The target is a protein listed as cingulin from Streptococcus, possibly a single domain of it, with this sequence: MGMNDSLEEKYKQDIMNIEKVEESLDFMRQDAFRKTDMMIEELLYYTRNQSSNELYPIIHQMNANVEEFNLYLINRIHRLQDEKEEITAKYRKELEQLEEERRKQKREENL

The starting binder is a nanobody, numbered sequentially along its chain: QVQLQESGGGLVQAGGSLRLSCAASGNIFGLHFMGWYRQAPGKEREFVAAIIGERITIYADSVKGRFTISRDNAKNTVYLQMNSLKPEDTAVYYCASGSLRYWGQGTQVTVSS

A model of the two together, with the target as the first chain:
């Protein structure tokens, strides 16, 4: 395994690990909405013989909470996307360094 | 940052119909709960209708059976179909997110006798 293959393998692994976390956070986000909707549907069922006016503030607060949680998770996903960019930039820089060493070695061989 | 824009208001005769639209743009992640509110002159803003996700709808008692809320997520737009309009429905209609953090500028609905 050459140095380029080892570097590429580490890069691919690092990106894959981040993408697994992104997937997990997106699942948590969707799951929170689904669970909140299930609770709202249950609440609507239990209060079906009552005025909707008393129910609205409770449902509004439940949705405000899950929307806040969603914004938190979206921000974490954006940070992971930034980290992928940083890892990619580091990988490209390391490839440039290996190419530079190859050029230097070739020049020394021609002497 | 979310921007909400209402449209579709106007003048209509009692018994008539209007359809309001609320288009969302910007950082719209998490606009799961969208609601319509209204404010008549000299009155407090009151809840009209909300849609949560795709199918959960809630209506104020005063509009049940006459108003229908719906959404088109591909267009990031929420609609309020208003039928059998009455003079007491006259108000500025606002759309808002579930957090009440983001509001549109409002659209005037006037129902004449």
């Amino acid at each position: 395994m050459g140095m380029n293959d080892s570097l590429e393998e580490k890069y691919k692994q690092d990106i894959m690990n981040i993408e697994k976390v992104e997937e997990s956070l997106d699942f948590m986000r969707q799951d929170a909405f689904r669970k909140t909707d299930m609770m709202i549907e249950e609440l609507l069922y239990y209060t079906r013989n009552q005025s909707s006016n008393e129910l609205y503030p409770i449902i509004h607060q439940m949705n405000a909470n899950v929307e806040e949680f969603n914004l938190y998770l979206i921000n974490r996903i954006h940070r992971l996307q930034d980290e992928k960019e940083e890892i990619t930039a580091k990988y490209r820089k390391e490839l440039e360094q290996l190419e530079e060493e190859r050029r230097k070695q070739k020049r020394e061989e021609n002497l | 940052q979310v921007q909400l824009q209402e449209s579709g208001g106007g003048l209509v005769q009692a018994g008539g119909s209007l359809r309001l639209s609320c288009a969302a743009s910007g950082n719209i992640f998490g606009l799961h709960f969208m609601g319509w509110y209204r404010q008549a002159p000299g009155k407090e803003r009151e809840f009209v209708a909300a849609i949560i996700g795709e199918r959960i709808t809630i209506y104020a008692d005063s509009v049940k059976g006459r108003f229908t809320i719906s959404r088109d997520n591909a267009k990031n737009t929420v609609y309020l179909q208003m039928n059998s309009l009455k003079p007491e429905d006259t108000a500025v209609y606002y759309c808002a997110s579930g957090s009440l953090r983001y509001w549109g500028q409002g659209t005037q609905v006037t129902v004449s006798s």

Every structure and outcome here reflects how a predictive model sees the interface, and none is a laboratory measurement.

We begin with G53H, in the binder's CDR2, and this candidate ranks worse than the starting design. Glycine has no steady contact with the target, whereas histidine hydrogen-bonds to the target's Asp37. Meanwhile, the binder's His32 stops packing on that aspartate, and its Ile56 loses the target's Ile40. The new bond may not pay for the disturbance around it, and the starting design remains the current lead.

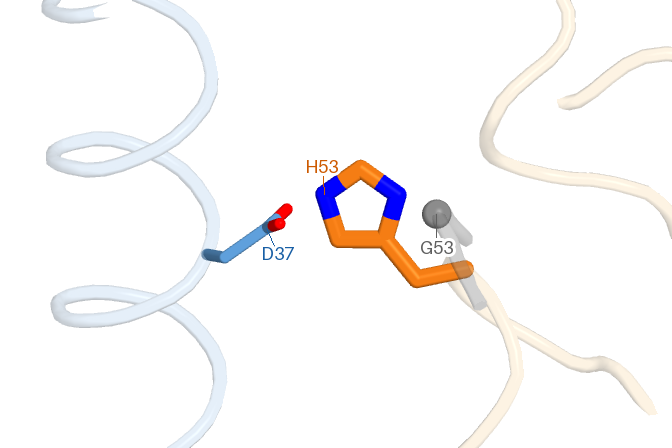
G53H is shown near the target's Asp37, with the old side chain gray, the new one orange and target residues blue. Each close-up shows one of several predicted models, with close polar atoms joined by dashes; the text follows the consensus of the predictions, so the two can differ.

The next candidate pairs I56K with Y59Q, both in CDR2, and ranks far worse. In the current lead, Ile56 packs against the target's Asp37, Ile40 and Glu41, while Tyr59 only grazes the target's Ser52. Lysine might seem a natural partner for two acidic residues, but the model cannot place this binder reliably, so there are no new contacts to interpret.

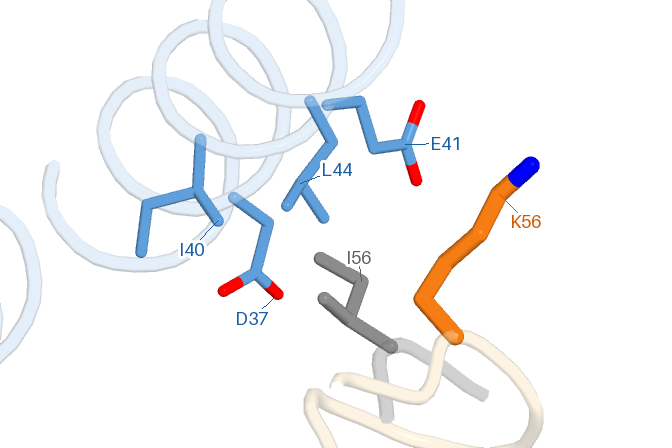
I56K is shown with the target's Asp37, Ile40, Glu41 and Leu44.

With G53T and Y59S, the ranking is essentially unchanged. Threonine just brushes the target's Asp37, and serine makes a backbone hydrogen bond to the target's Ser52, which tyrosine only skimmed. The binder's Ile58 trades the target's Ile59 for Ser52 and Leu55, while its Ile56 loses the target's Ile40. Gains and losses appear to cancel, and neither substitution is kept.

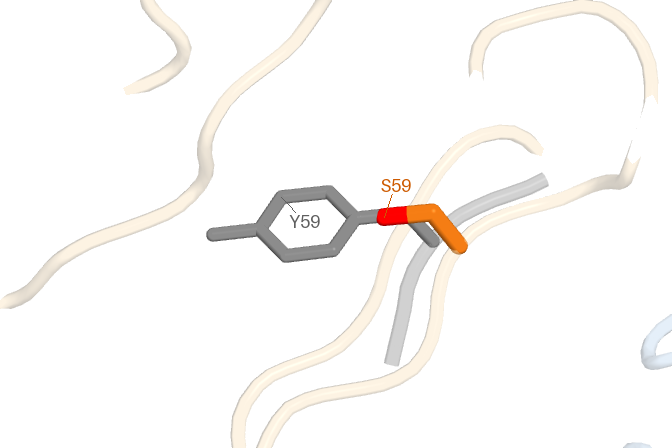
Y59S is shown alone, with no target residue near enough to draw.

Combining G30T in CDR1 with I56Y gives a candidate that is far inferior by the score. Gly30 has only faint contact with the target's Glu67 and Asn70, whereas Ile56 sits directly against the helix carrying Asp37 and Glu41. A tyrosine ring could crowd that site, or threonine could restrict the CDR1 loop, but no dependable pose emerges to settle the matter.

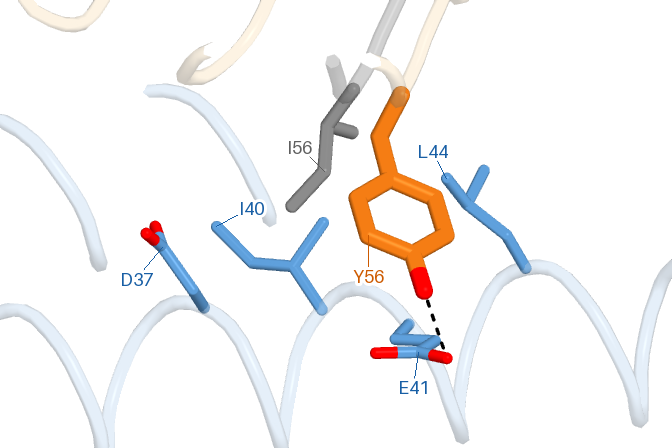
I56Y is shown with the target's Asp37, Ile40, Glu41 and Leu44.

R55S and I58L, both in CDR2, leave the candidate level with the current lead. Serine gives up arginine's marginal contact with the target's Glu41. Leucine packs on the target's Tyr56 where isoleucine packed on its Ile59, exchanging one hydrophobic contact for another, plausibly of similar value. We keep the starting design.

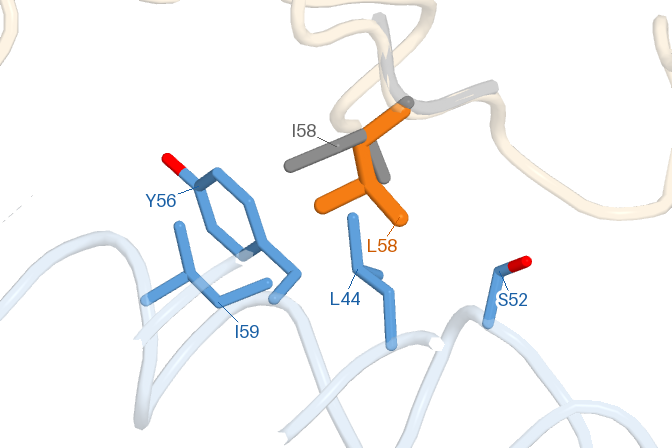
I58L is shown with the target's Leu44, Ser52, Tyr56 and Ile59.

Next come I52V and Y59R in CDR2, and they rank about the same as the current lead. Ile52 packs on the target's Ile40 and Asn63, which the shorter valine only just reaches. Arginine stays as loosely associated with the target's Ser52 as tyrosine was. This slight thinning of the interface seems tolerated, but the pair is not adopted.

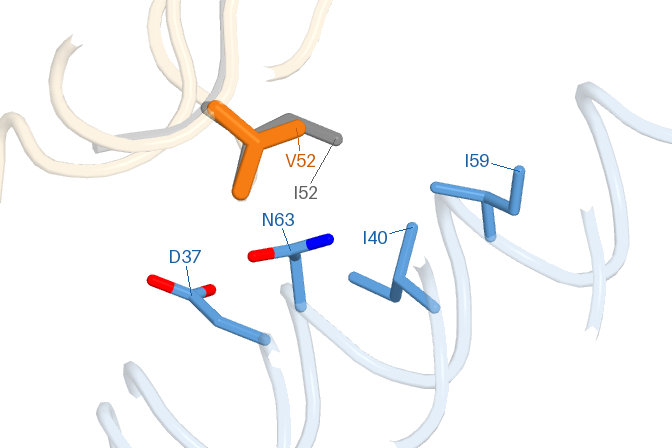
I52V is shown with the target's Asp37, Ile40, Ile59 and Asn63.

A candidate carrying I56K and the CDR3 substitution L100F ranks worse. It replaces both the isoleucine that lies against the target's Asp37, Ile40 and Glu41 and the leucine that rests on the target's His60, and the resulting pose is too uncertain to read. Lysine at position 56 has now fared poorly with two different partners, which makes it a suspect without isolating its effect.

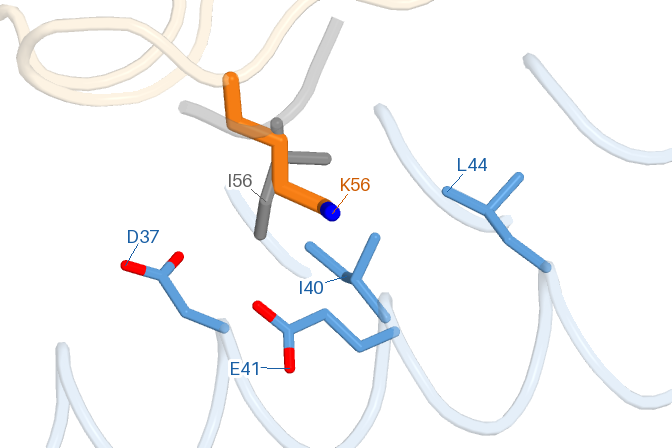
I56K is shown beside the target's Asp37, Ile40, Glu41 and Leu44.

For G53R together with S99H in CDR3, the result is roughly a tie. Where glycine had no steady partner, arginine packs on the target's Phe33, forms a salt bridge with Asp37 and hydrogen-bonds to Asn63. His99 packs on the target's Ala64 and hydrogen-bonds to Glu67, which serine held through a backbone bond. However, the binder's His32 loses its hold on the target's Phe33 and Asp37. Arginine appears to take over an existing job, and the current lead stands.

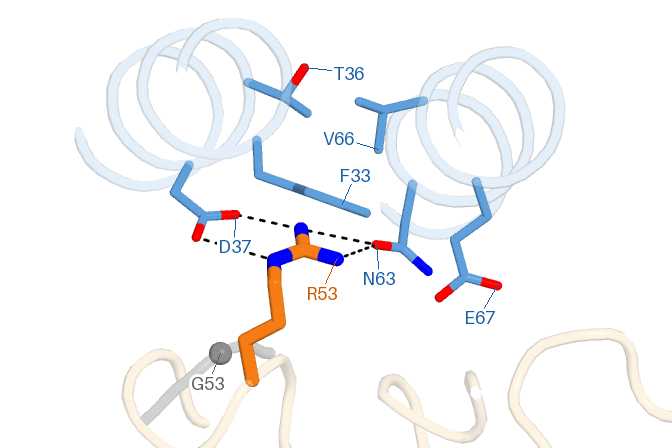
G53R is shown with the target's Phe33, Thr36, Asp37, Asn63, Val66 and Glu67.

The candidate with F29M in CDR1 and I58F in CDR2 ranks better. Position 29 stays peripheral, its light contacts moving from the target's Asn70 and Leu71 to Arg29 and Ile74. At position 58, isoleucine packed only on the target's Ile59, but phenylalanine also covers Leu44, Ser52, Leu55 and Tyr56. A broad nonpolar ring suits this largely hydrophobic patch, which may outweigh the packing lost between the binder's Phe33 and the target's His60, and between its Ile56 and the target's Ile40. Neither substitution is tested alone, and both enter the new current lead.

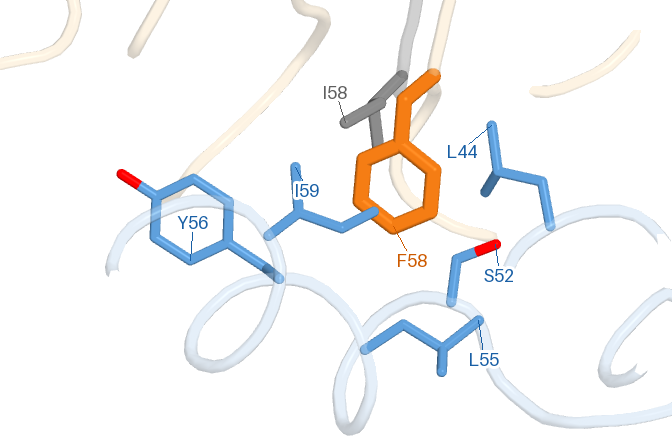
I58F is shown with the target's Leu44, Ser52, Leu55, Tyr56 and Ile59.

On that background, L100I in CDR3 is superior by the score. Leucine and isoleucine both pack on the target's His60, so the contacts do not explain the gain. Branching closer to the backbone might subtly change the loop's shape or fit. Ile100 joins Met29 and Phe58 in the current lead.

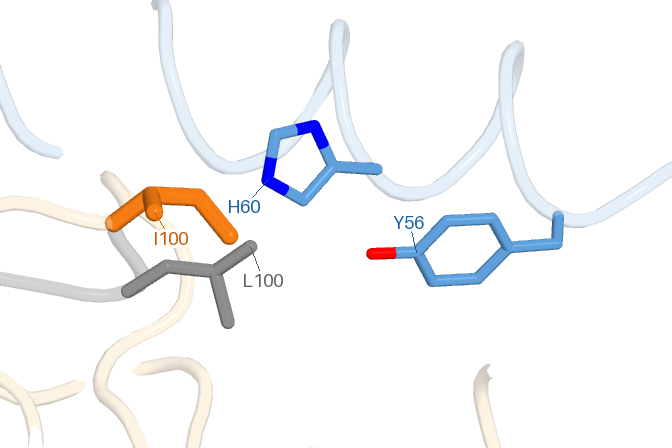
L100I is shown with the target's Tyr56 and His60.

Putting I56R alongside R101F in CDR3 makes the candidate rank far worse. Arg56 forms a salt bridge with the target's Glu41 but gives up isoleucine's packing on Asp37. Phe101 packs on the target's His60, whereas arginine lightly touched Glu68 and Leu71. The binder's framework Tyr37 also abandons the target's Tyr56 for His60. That suggests a shifted binder, a cost the salt bridge may be unable to offset.

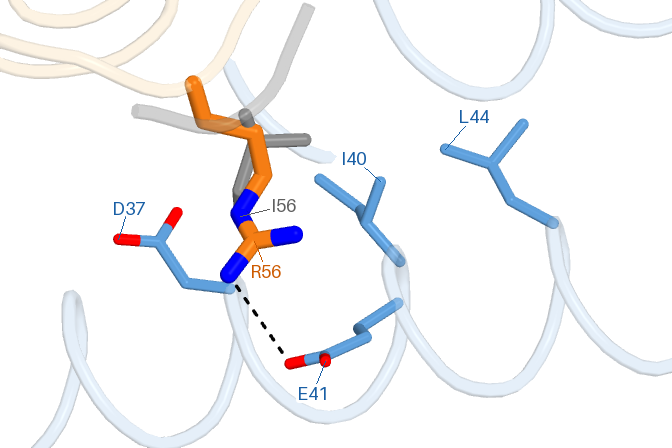
I56R is shown with the target's Asp37, Ile40, Glu41 and Leu44.

H32L in CDR1 and S99T in CDR3 yield a far inferior candidate by the score. In the current lead, His32 packs on the target's Phe33, Asp37 and Glu67 and hydrogen-bonds to Asp37, and both His32 and Ser99 make backbone hydrogen bonds to Glu67. Leucine's side chain cannot supply the bond to aspartate. That is a plausible cause, although the model offers no reliable pose and threonine may contribute.

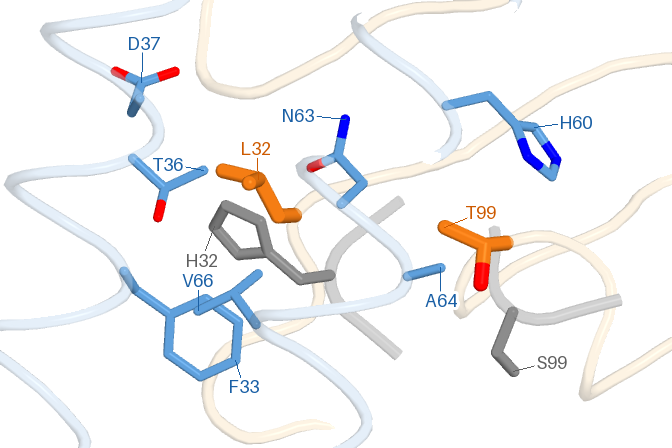
H32L and S99T are shown with the target's Phe33, Thr36, Asp37, His60, Asn63, Ala64 and Val66.

Now take F58Y with I100V, which ranks worse than the current lead. Tyrosine keeps phenylalanine's packing and adds hydrogen bonds to the backbone of the target's Ser52 and Tyr56. Valine still rests on the target's His60, whose backbone hydrogen bond passes from the binder's Gly98 to Ser99. The contacts give no clear reason for the decline, though burying a hydroxyl or shortening the side chain at position 100 could each carry a cost.

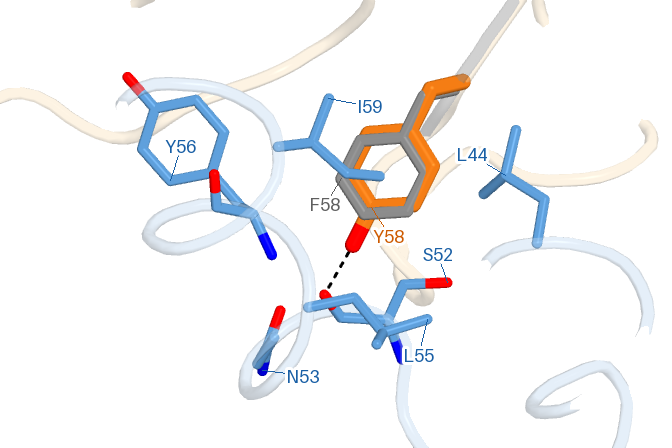
F58Y is shown with the target's Leu44, Ser52, Asn53, Leu55, Tyr56 and Ile59.

When F33W in CDR1 accompanies G53L, the candidate ranks far worse. The binder's Phe33 packed on the target's Asn63, while tryptophan packs on His60 and hydrogen-bonds to Tyr56, keeping the backbone bond to Glu67. Leucine presses against the target's Asp37, which glycine scarcely reached. The binder's Tyr37 loses the target's Tyr56, and its Ile52 loses the target's Ile40. The two larger side chains together may unsettle these contacts, but we cannot divide the blame.

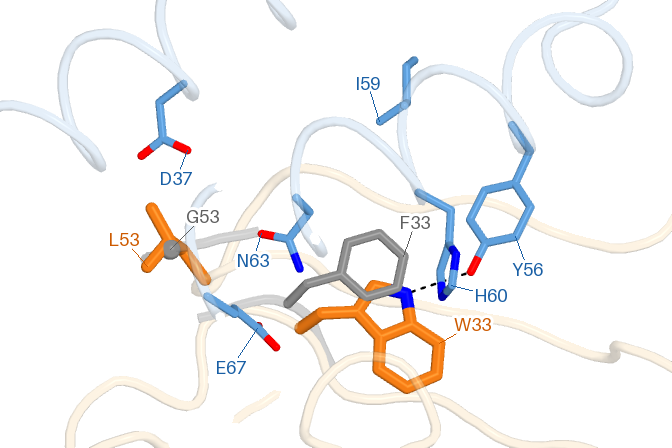
F33W and G53L are shown with the target's Asp37, Tyr56, Ile59, His60, Asn63 and Glu67.

The neighboring CDR1 substitutions H32S and F33N are far inferior by the score. They replace the rings that pack on the target's Phe33, Asp37, Asn63 and Glu67 with small polar groups, and no trustworthy pose results. These side chains probably leave too little surface to support the loop against the target.

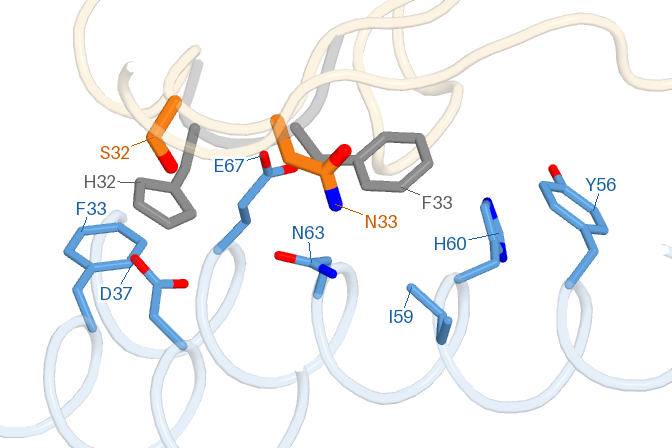
H32S and F33N are overlaid on the current lead's pose, with the target's Phe33, Asp37, Tyr56, Ile59, His60, Asn63 and Glu67.

I52W, alone in CDR2, ranks far worse. Isoleucine packs on the target's Ile40, but with tryptophan the model finds no convincing placement for the binder. Since valine was tolerated here earlier, the likely reading is that the site takes a compact hydrophobic group and has no room for an indole.

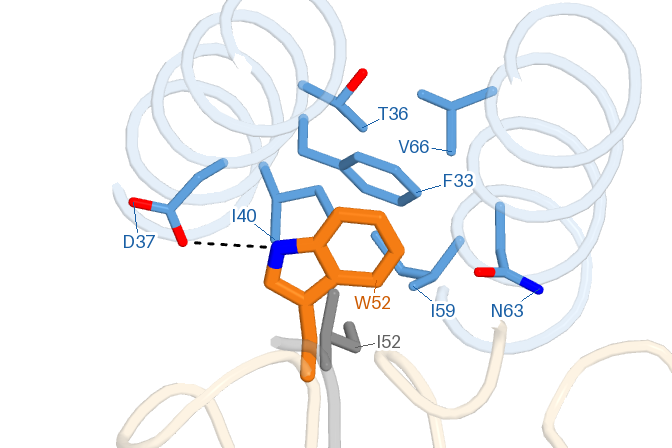
I52W is shown with the target's Phe33, Thr36, Asp37, Ile40, Ile59, Asn63 and Val66.

Pairing F33W with S99Y produces a candidate that ranks better. Tryptophan keeps phenylalanine's packing on the target's Asn63 and extends it to Tyr56, Ile59 and His60. Tyrosine lies along the target's Ala64, Glu67, Glu68 and Leu71, where serine offered only a backbone hydrogen bond, and both positions retain their backbone bonds to Glu67. The binder's Ile100 gains the target's Leu71 and its Arg101 hydrogen-bonds to His60, while Phe58 loses the target's Ile59 and Gly98 its bond to His60.

The two rings plausibly help by covering more of one helix. This time the binder's Tyr37 keeps its hold on the target's Tyr56, so the effect of Trp33 seems to depend on what accompanies it. Neither substitution earns the credit alone, and both pass into the current lead.

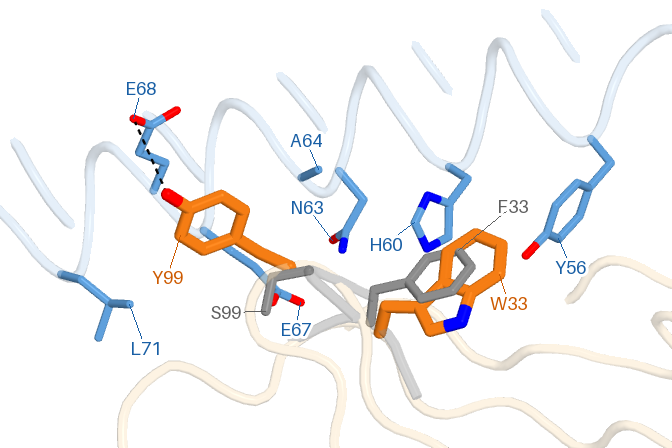
F33W and S99Y are shown with the target's Tyr56, His60, Asn63, Ala64, Glu67, Glu68 and Leu71.

That candidate is the best overall, carrying F29M, F33W, I58F, S99Y and L100I. It ranks far better than the starting design, and its predicted interface is moderately confident.

Its sequence is: QVQLQESGGGLVQAGGSLRLSCAASGNIMGLHWMGWYRQAPGKEREFVAAIIGERITFYADSVKGRFTISRDNAKNTVYLQMNSLKPEDTAVYYCASGYIRYWGQGTQVTVSS

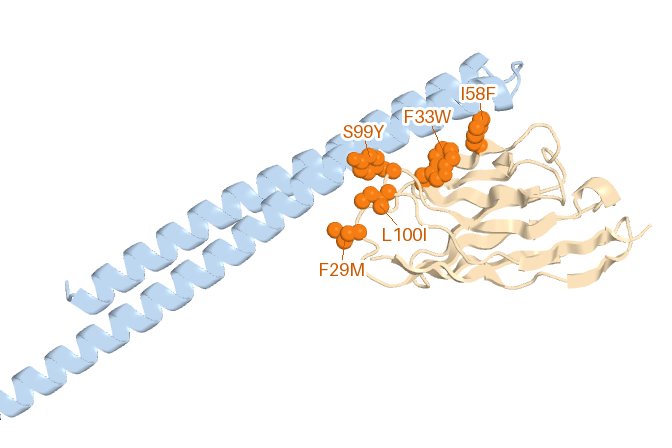
The final complex shows the target in pale blue, the binder in pale orange and the side chains that differ from the start as orange spheres.

So what does this target want from a binder? The predictions favor broad aromatic packing on its helices: phenylalanine at binder position 58 over the patch around Leu44, Leu55 and Tyr56, tryptophan at 33 along the stretch from Tyr56 to Asn63, and tyrosine at 99 from Ala64 to Leu71. They favor compact hydrophobic side chains at binder positions 52 and 56, and isoleucine over leucine at 100.

They also favor preserving the polar anchors. These are the binder's His32 on the target's Asp37, the backbone bonds from positions 32, 33 and 99 to the target's Glu67, and the framework contacts of Tyr37 with the target's Tyr56 and of Asp61 and Lys64 with its Ser52.

The modelled results argue against tryptophan at binder position 52 and, less directly because the substitutions came in pairs, against charged or bulky groups at 56, replacing His32 or shrinking position 33. No candidate that replaces Gly53 improves the ranking. An added hydrogen bond or salt bridge is no guarantee of better predicted binding here, especially when it displaces contacts the binder already makes.